The target is a polymerase nucleotidyl transferase domain-containing protein.

Target sequence: MPVRLLSSAVLKWPDARTVDQAVRHWAEGVRRKRPELLRIGYFGSYACGNWGVGSDVDLLIIVESSRQPFERRGSEWDVAELPVPADVMVYTREEWNSLRARGRFYQTIMQEAVWVYVKEAKSHEASLKT

Starting binder sequence: SQRERTLLILAQLLFQLIEAAKKSTDKEAVERDIIAIVRQFVKYGLADDLRKLIAENAGKMSPEYAAFALEQIEKIEKEAQ

Folding the sequences together gives this model.
């Protein structure tokens, strides 16, 4: 069974390479301005390669802490330079670690996400993760 | 604001579709792309903004595609309720 989406579109929706490059460029600017930032990645259709006309990019941002409730955090992140709409999810370190034991969402993300920024862990912690 | 940023992105893509539709002989492909863009506007709460954009750009769109887009806004809004 072919998995192919309609491809004879007249609109050239931004492809995966274009979106990947834009997210990486955006992340470079953001990480210099946001000391709380720990990780940036994207998942969903652009990470899996099944994007099409109408696709947005699903951004995942992990921060040390936030003063905002979960549902309000995404609007604090300026994504206007991205070439497609973005769904922005922002977790604190504690919240993200708490999802590890519970969710198909966490498992899906860890399997498919493209991580464009990961703050370097202290060397002692990194050596324990083998 | 997030709303204004999303509107800017989607408006740019809409204008690209309007120009591409002028060159296309494949009506079904244009209509599928219209549906996809309308779904994005509705998803982000921008249906009324899209109606305004269609009205403001009526001279640049074929009347058939403009009417189709307006029909799709209503249809997709109802699906979301």
């Amino acid at each position: 069974m072919p998995v192919r989406l309609l491809s004879s579109a007249v609109l050239k929706w931004p492809d995966a390479r274009t979106v990947d490059q834009a997210v990486r460029h955006w992340a470079e600017g953001v990480r210099r301005k946001r000391p709380e930032l720990l990780r940036i990645g994207y998942f969903g259709s652009y990470a899996c390669g099944n994007w099409g006309v109408g696709s947005d990019v699903d951004l995942l941002i992990i921060v040390e802490s936030s003063r905002q409730p979960f549902e309000r955090r995404g609007s604090e992140w300026d994504v206007a330079e991205l070439p497609v709409p973005a769904d922005v999810m922002v977790y604190t370190r504690e919240e993200w670690n708490s999802l590890r034991a519970r969710g198909r969402f966490y498992q899906t993300i860890m399997q498919e996400a493209v991580w464009v920024y990961v703050k370097e862990a202290k060397s002692h912690e990194a050596s324990l993760k083998t | 604001s997030q709303r204004e940023r999303t509107l800017l992105i989607l408006a740019q893509l809409l204008f690209q579709l309007i120009e591409a539709a002028k060159k296309s002989t494949d009506k079904e492909a244009v209509e599928r792309d219209i549906i996809a863009i309308v779904r994005q506007f509705v998803k982000y709460g921008l249906a009324d903004d899209l109606r305004k954009l269609i009205a403001e750009n009526a001279g640049k769109m074929s009347p058939e595609y403009a009417a189709f887009a307006l029909e799709q806004i209503e249809k997709i809004e109802k699906e979301a309720q």

All structures and binding effects were predicted in silico, not measured.

In the first trial, the Q2N/L13Y variant was predicted to be a far better binder than the starting design. In the binder's first helix, L13 had packed against the target's W13 and P14. Tyrosine kept these contacts, reached target L11 and hydrogen-bonded to the backbone of P83. N2 bonded to the backbone of target W77, which Q2 had only grazed, while binder Y44 lost its bond to target D87. Either mutation could have contributed, and both entered the parent sequence, the best design so far.

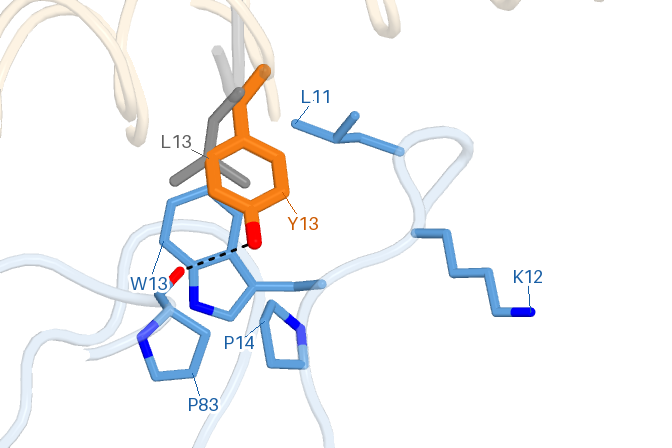
L13Y, with the old side chain in gray, the new one in orange and target residues L11, K12, W13, P14 and P83 in blue. The close-ups each come from a single predicted structure, whose polar contacts are dashed; the text follows the consensus of the predictions, so the two can differ.

For R5N/A36G, the computed verdict was strongly destabilizing for binding. N5 packed against target A80 as arginine had, but G36, in the second helix, largely gave up alanine's contact with target V53. Glycine also tends to weaken helices, a plausible cause, although the mutations were not separated.

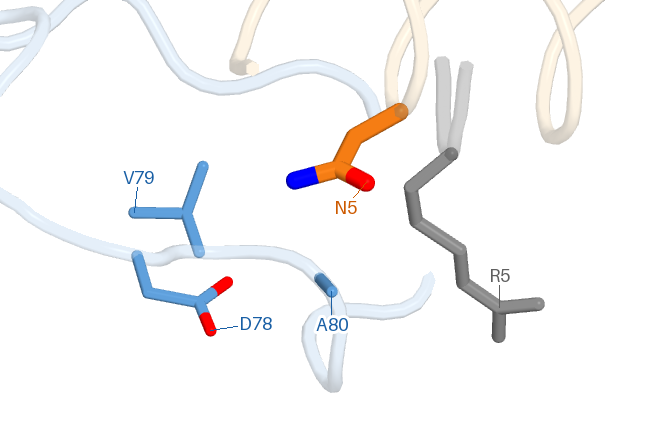
R5N beside target D78, V79 and A80.

When L10Q/L17I was introduced, what followed was much looser predicted binding. In the first helix, these leucines had rested on target P85 and L11, respectively. The variant had no reliable placement on the target, but polar glutamine and β-branched isoleucine may each have suited these nonpolar contacts less well.

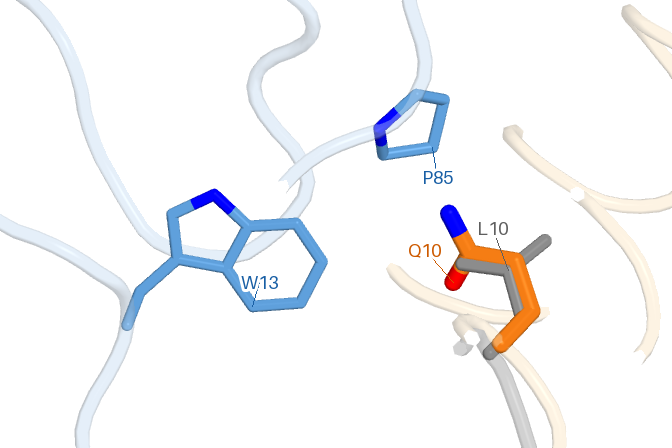
L10Q beside target W13 and P85.

The modelled effect of D33Q/Y44R on binding was highly detrimental. In the second helix, D33 had hydrogen-bonded to the backbone of target V10 and L11, whereas the longer, neutral glutamine bonded only to L11. R44 formed a salt bridge with target D56 but lost tyrosine's packing on P85 and A86. The binder shifted, pulling its A20 and V30 off target V10 and its I37 off L11, which suggested that an anchor had been disturbed.

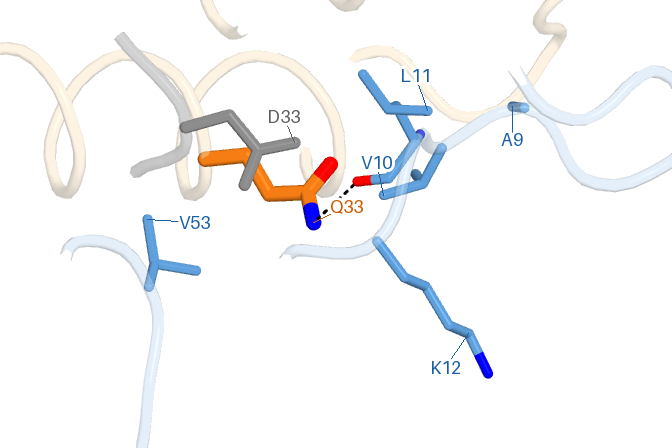
D33Q beside target A9, V10, L11, K12 and V53.

Taken as a pair, T6R/Y13L appeared in the predictions to strongly disfavor binding. T6, in the first helix, had lain against target P85, where arginine would add bulk and charge, and leucine could not reproduce Y13's bond to the target backbone. No dependable binding mode emerged to distinguish these explanations.

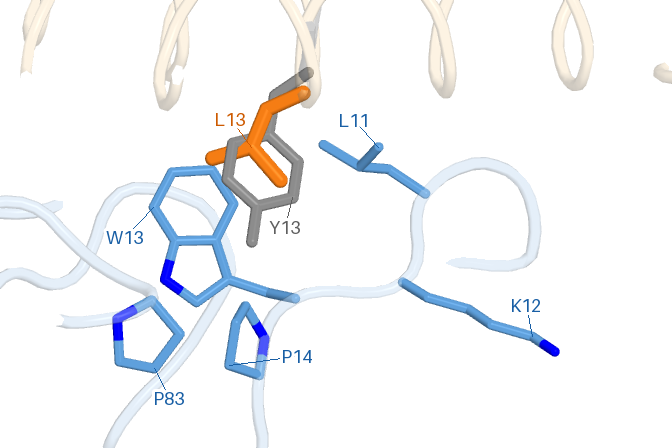
Y13L beside target L11, K12, W13, P14 and P83.

Introducing Q16W/Q40Y into the binder sharply lowered its predicted affinity. Q16, in the first helix, had only brushed target L11 and K12, while Q40, in the second, had packed against G54 and bonded to its backbone. The aromatic replacements may have been too bulky, but their placement was too uncertain to tell.

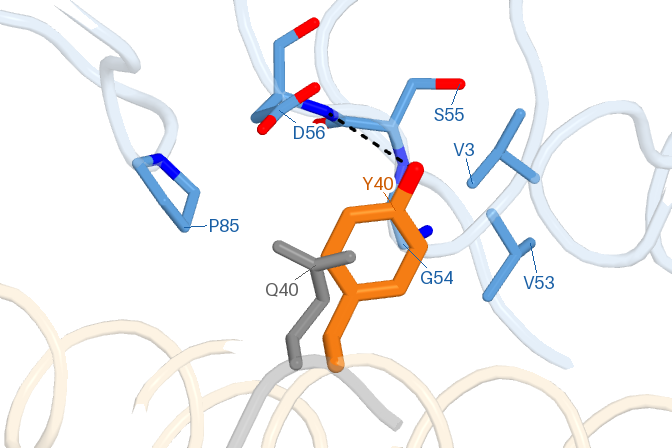
Q40Y beside target V53, G54, S55, D56 and P85.

Against the target, the Q16R/L17V variant was modelled as a far worse binder than the parent sequence. R16 gained packing on target L11, and binder R32 found a hydrogen bond to target S7, but V17 scarcely reached the L11 side chain that leucine had covered. The new contacts may have been poor compensation for that lost hydrophobic fit.

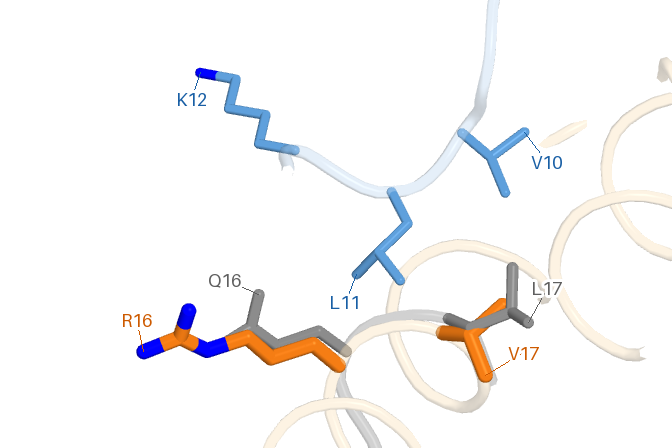
Q16R/L17V beside target V10, L11 and K12.

The predicted verdict on Y13T/A36L was severely destabilizing, and the complex could not be modelled with confidence. Threonine has a hydroxyl but probably lacked the reach of Y13, which spanned target L11, W13, P14 and P83. Leucine also added bulk where A36 had met target V53.

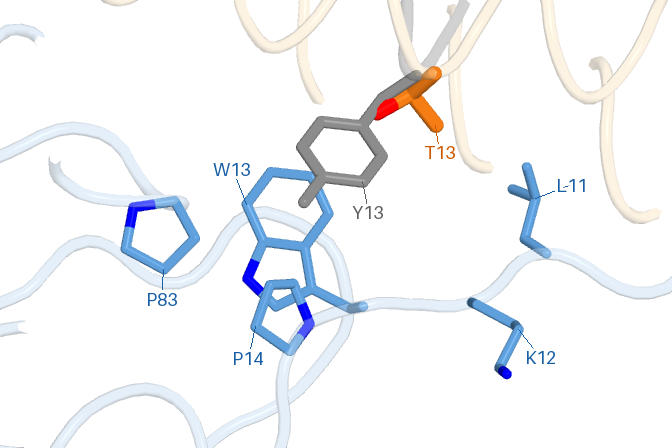
Y13T beside target L11, K12, W13, P14 and P83.

With Y44L in place, the prediction was much looser binding. Leucine still packed against target P85 but lost tyrosine's contact with A86 and its hydrogen bond to D56. Beside the target's acidic D56 and D87, position 44 seemed to need a hydrogen-bond donor. The parent sequence still carried only Q2N/L13Y.

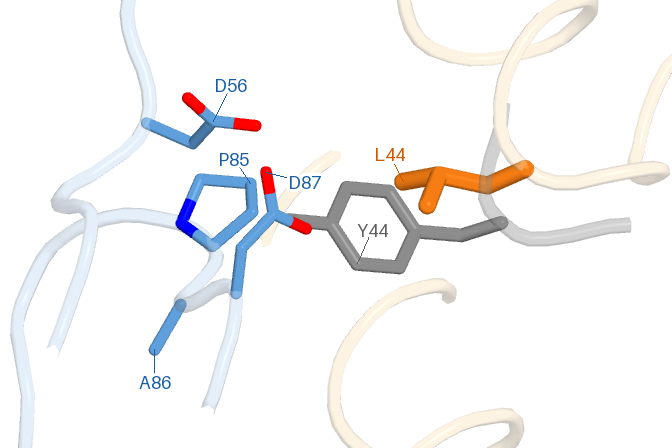
Y44L beside target D56, P85, A86 and D87.

The effect of I9L on predicted binding was favorable. In the first helix, isoleucine had packed only on target V84, while leucine spread across P83, V84 and P85, although binder T6 lost touch with P85. The residues are the same size, so branching farther from the backbone probably gave a better fit. I9L joined the parent sequence.

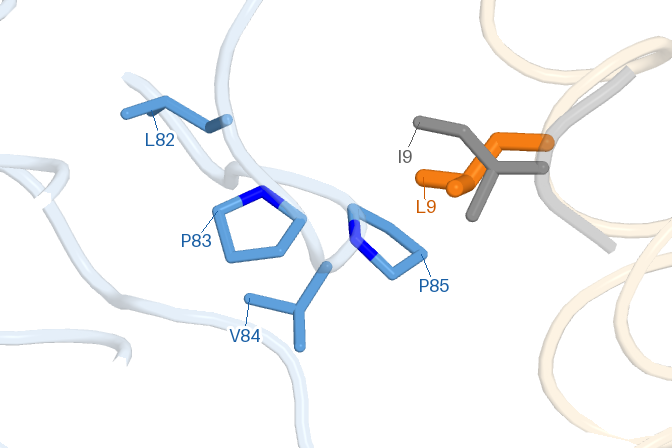
I9L beside target L82, P83, V84 and P85.

Taken on its own, L17M appeared to disfavor binding in the model. Methionine packed on target L11 just as leucine had, so the contacts did not explain the decline. A more flexible side chain may have cost more to hold in place.

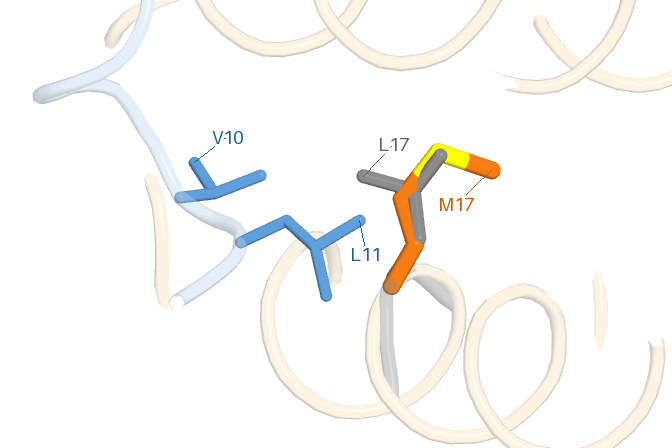
L17M beside target V10 and L11.

Introducing F15L kept the binder's predicted affinity about the same. Neither residue at this first-helix position made a lasting contact with the target, which probably explained the tolerance. The parent sequence retained F15.

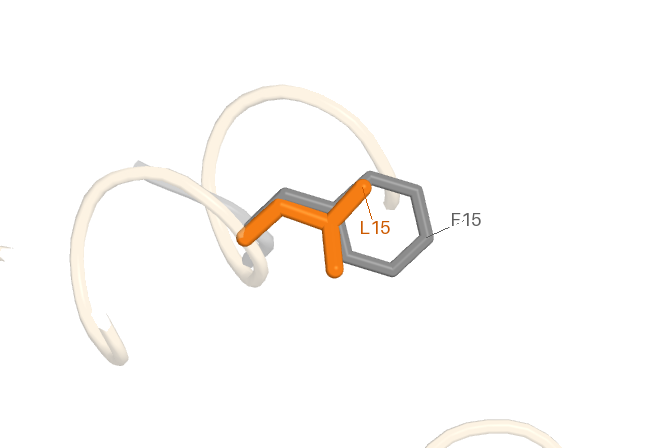
F15L, with no target residue near enough to be drawn.

The Y13D variant was predicted to be a far worse binder of the target than the parent sequence, and it had no trustworthy bound position. Aspartate removed the aromatic ring and would put a negative charge against target L11, W13 and P14, a nonpolar patch unlikely to repay the cost of stripping away its water.

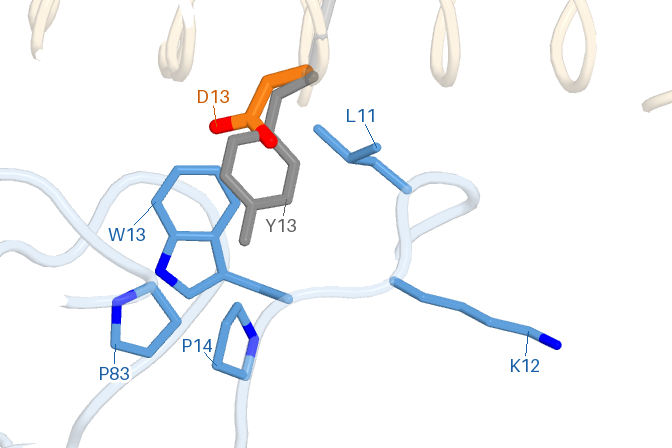
Y13D laid onto the parent's pose, beside target L11, K12, W13, P14 and P83.

For R5N/Y44R, the computed verdict was stabilizing for binding. N5 kept contact with target A80 but gave up the salt bridge that R5 made with D78 in this parent. R44 traded tyrosine's hydrogen bond to target D56 and packing on P85 for salt bridges with D56 and D87, retaining the bond to the A86 backbone. Binder Q40 gained contacts with target D56 and P85, and binder R32 bonded to S8.

Charge complementarity was a plausible reason for the gain, though neither mutation was tried alone. Both were carried forward. Each had earlier belonged to a losing pair, which cast suspicion on their former partners, A36G and D33Q, although the parent had also changed since then.

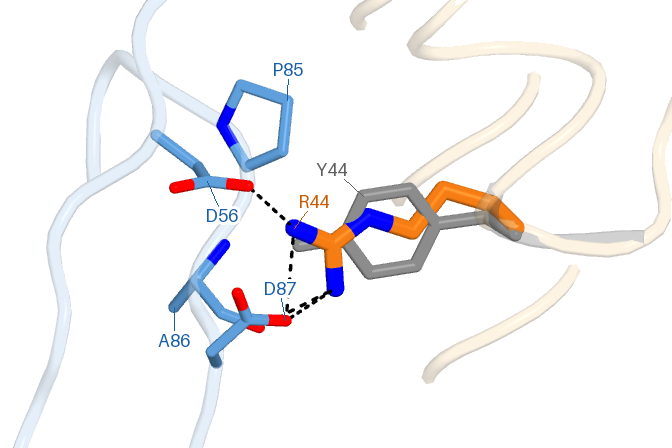
Y44R beside target D56, P85, A86 and D87.

Once Y13E/D33M was introduced, predicted binding became much looser, with no credible arrangement of the complex. Glutamate would bring charge to the nonpolar patch that Y13 had covered, and methionine could not replace D33's hydrogen bonds to the backbone of target V10 and L11. Either loss might have been enough.

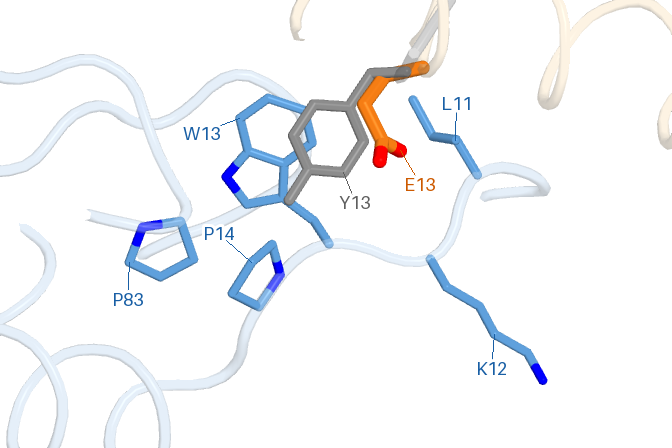
Y13E laid onto the parent's pose, beside target L11, K12, W13, P14 and P83.

The modelled effect of A36R/I37L on binding was roughly neutral. In the second helix, R36 preserved alanine's packing on target V53 and added a bond to the S8 backbone, while L37 met target L11 and W13 as isoleucine had. An extra hydrogen bond thus did not guarantee a gain, and the pair was not kept.

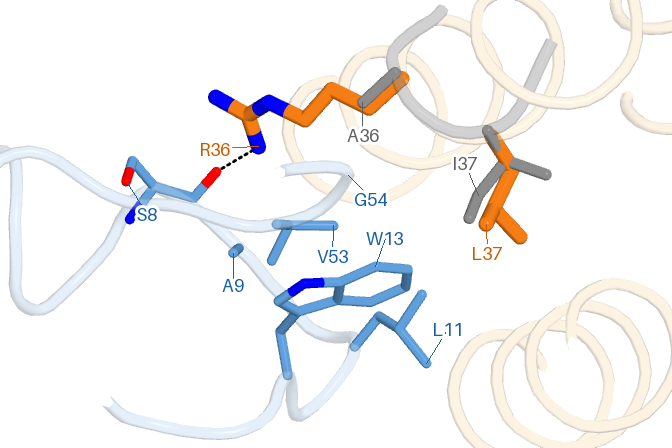
A36R/I37L beside target S8, A9, L11, W13, V53 and G54.

By itself, L9S appeared to strongly disfavor predicted binding. Leucine had covered target P83, V84 and P85, whereas small, polar serine only skimmed P83. Binder L10 also came off target P85, and binder R32 lost its bond to S8. Together with I9L, this suggested that position 9 needed both hydrophobic bulk and the appropriate shape.

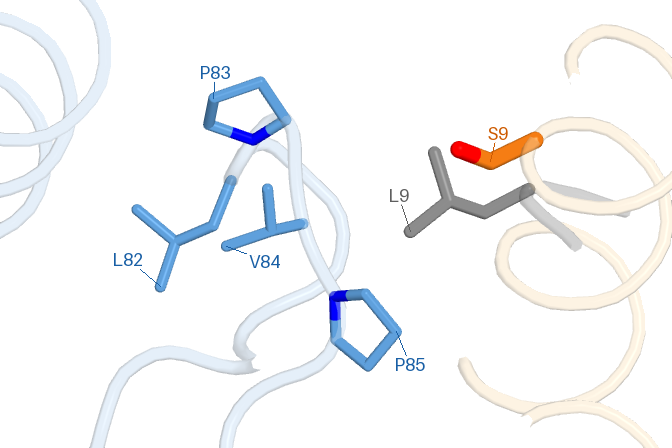
L9S beside target L82, P83, V84 and P85.

Introducing Y13L alone greatly lowered the binder's predicted affinity. Leucine retained packing on target W13 but lost L11, P14 and the hydrogen bond to the P83 backbone, and binder I37 lost contact with target L11 and W13. This reversal isolated the value of tyrosine in this parent, where it probably both covered the patch and helped seat the second helix.

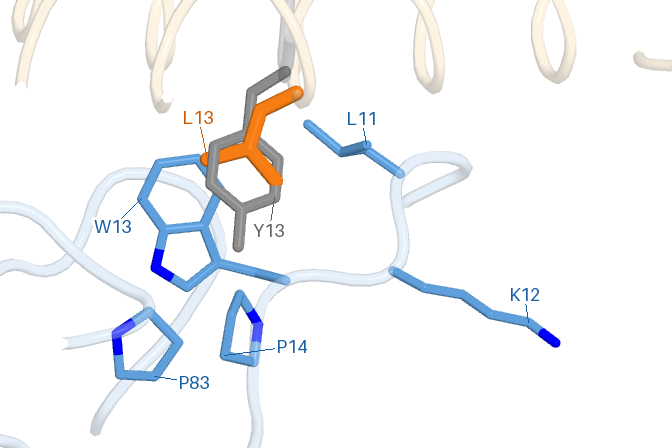
Y13L beside target L11, K12, W13, P14 and P83.

The best design overall carried Q2N/R5N/I9L/L13Y/Y44R. It was predicted to bind far better than the starting design, with a confidently modelled interface.

Final binder sequence: SNRENTLLLLAQYLFQLIEAAKKSTDKEAVERDIIAIVRQFVKRGLADDLRKLIAENAGKMSPEYAAFALEQIEKIEKEAQ

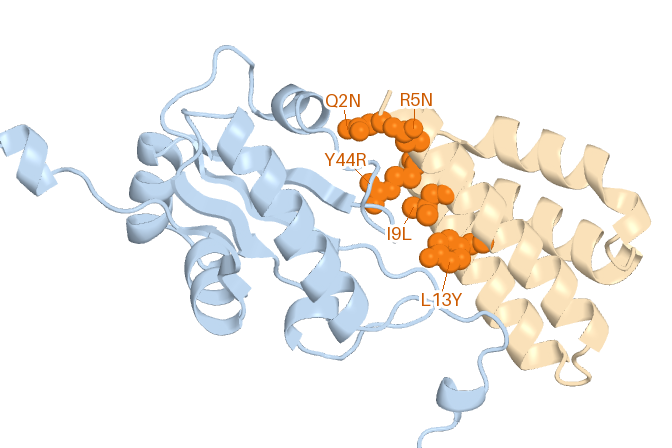
The final complex, with the target in pale blue, the binder in pale orange and the side chains that differ from the start as orange spheres.

The predictions favored a binder whose first helix covered the target's nonpolar patches: tyrosine at 13, packing on L11, W13 and P14 and bonding to the P83 backbone, leucine at 9 across P83 to P85, and leucine at 17 against L11. In the second helix, they favored a hydrogen-bond donor at 44, with arginine joining K43 opposite the target's D56 and D87 in the best design. Binder L10 on target P85, D33 against the V10 and L11 backbone, and Q40 at G54 also seemed worth preserving, although they were changed only in pairs.

Position 15 tolerated leucine, and positions 36 and 37 accepted arginine and leucine together. The substitutions to avoid, by these predictions, were smaller or acidic residues at 13, a small polar residue at 9, methionine at 17 and a purely hydrophobic side chain at 44.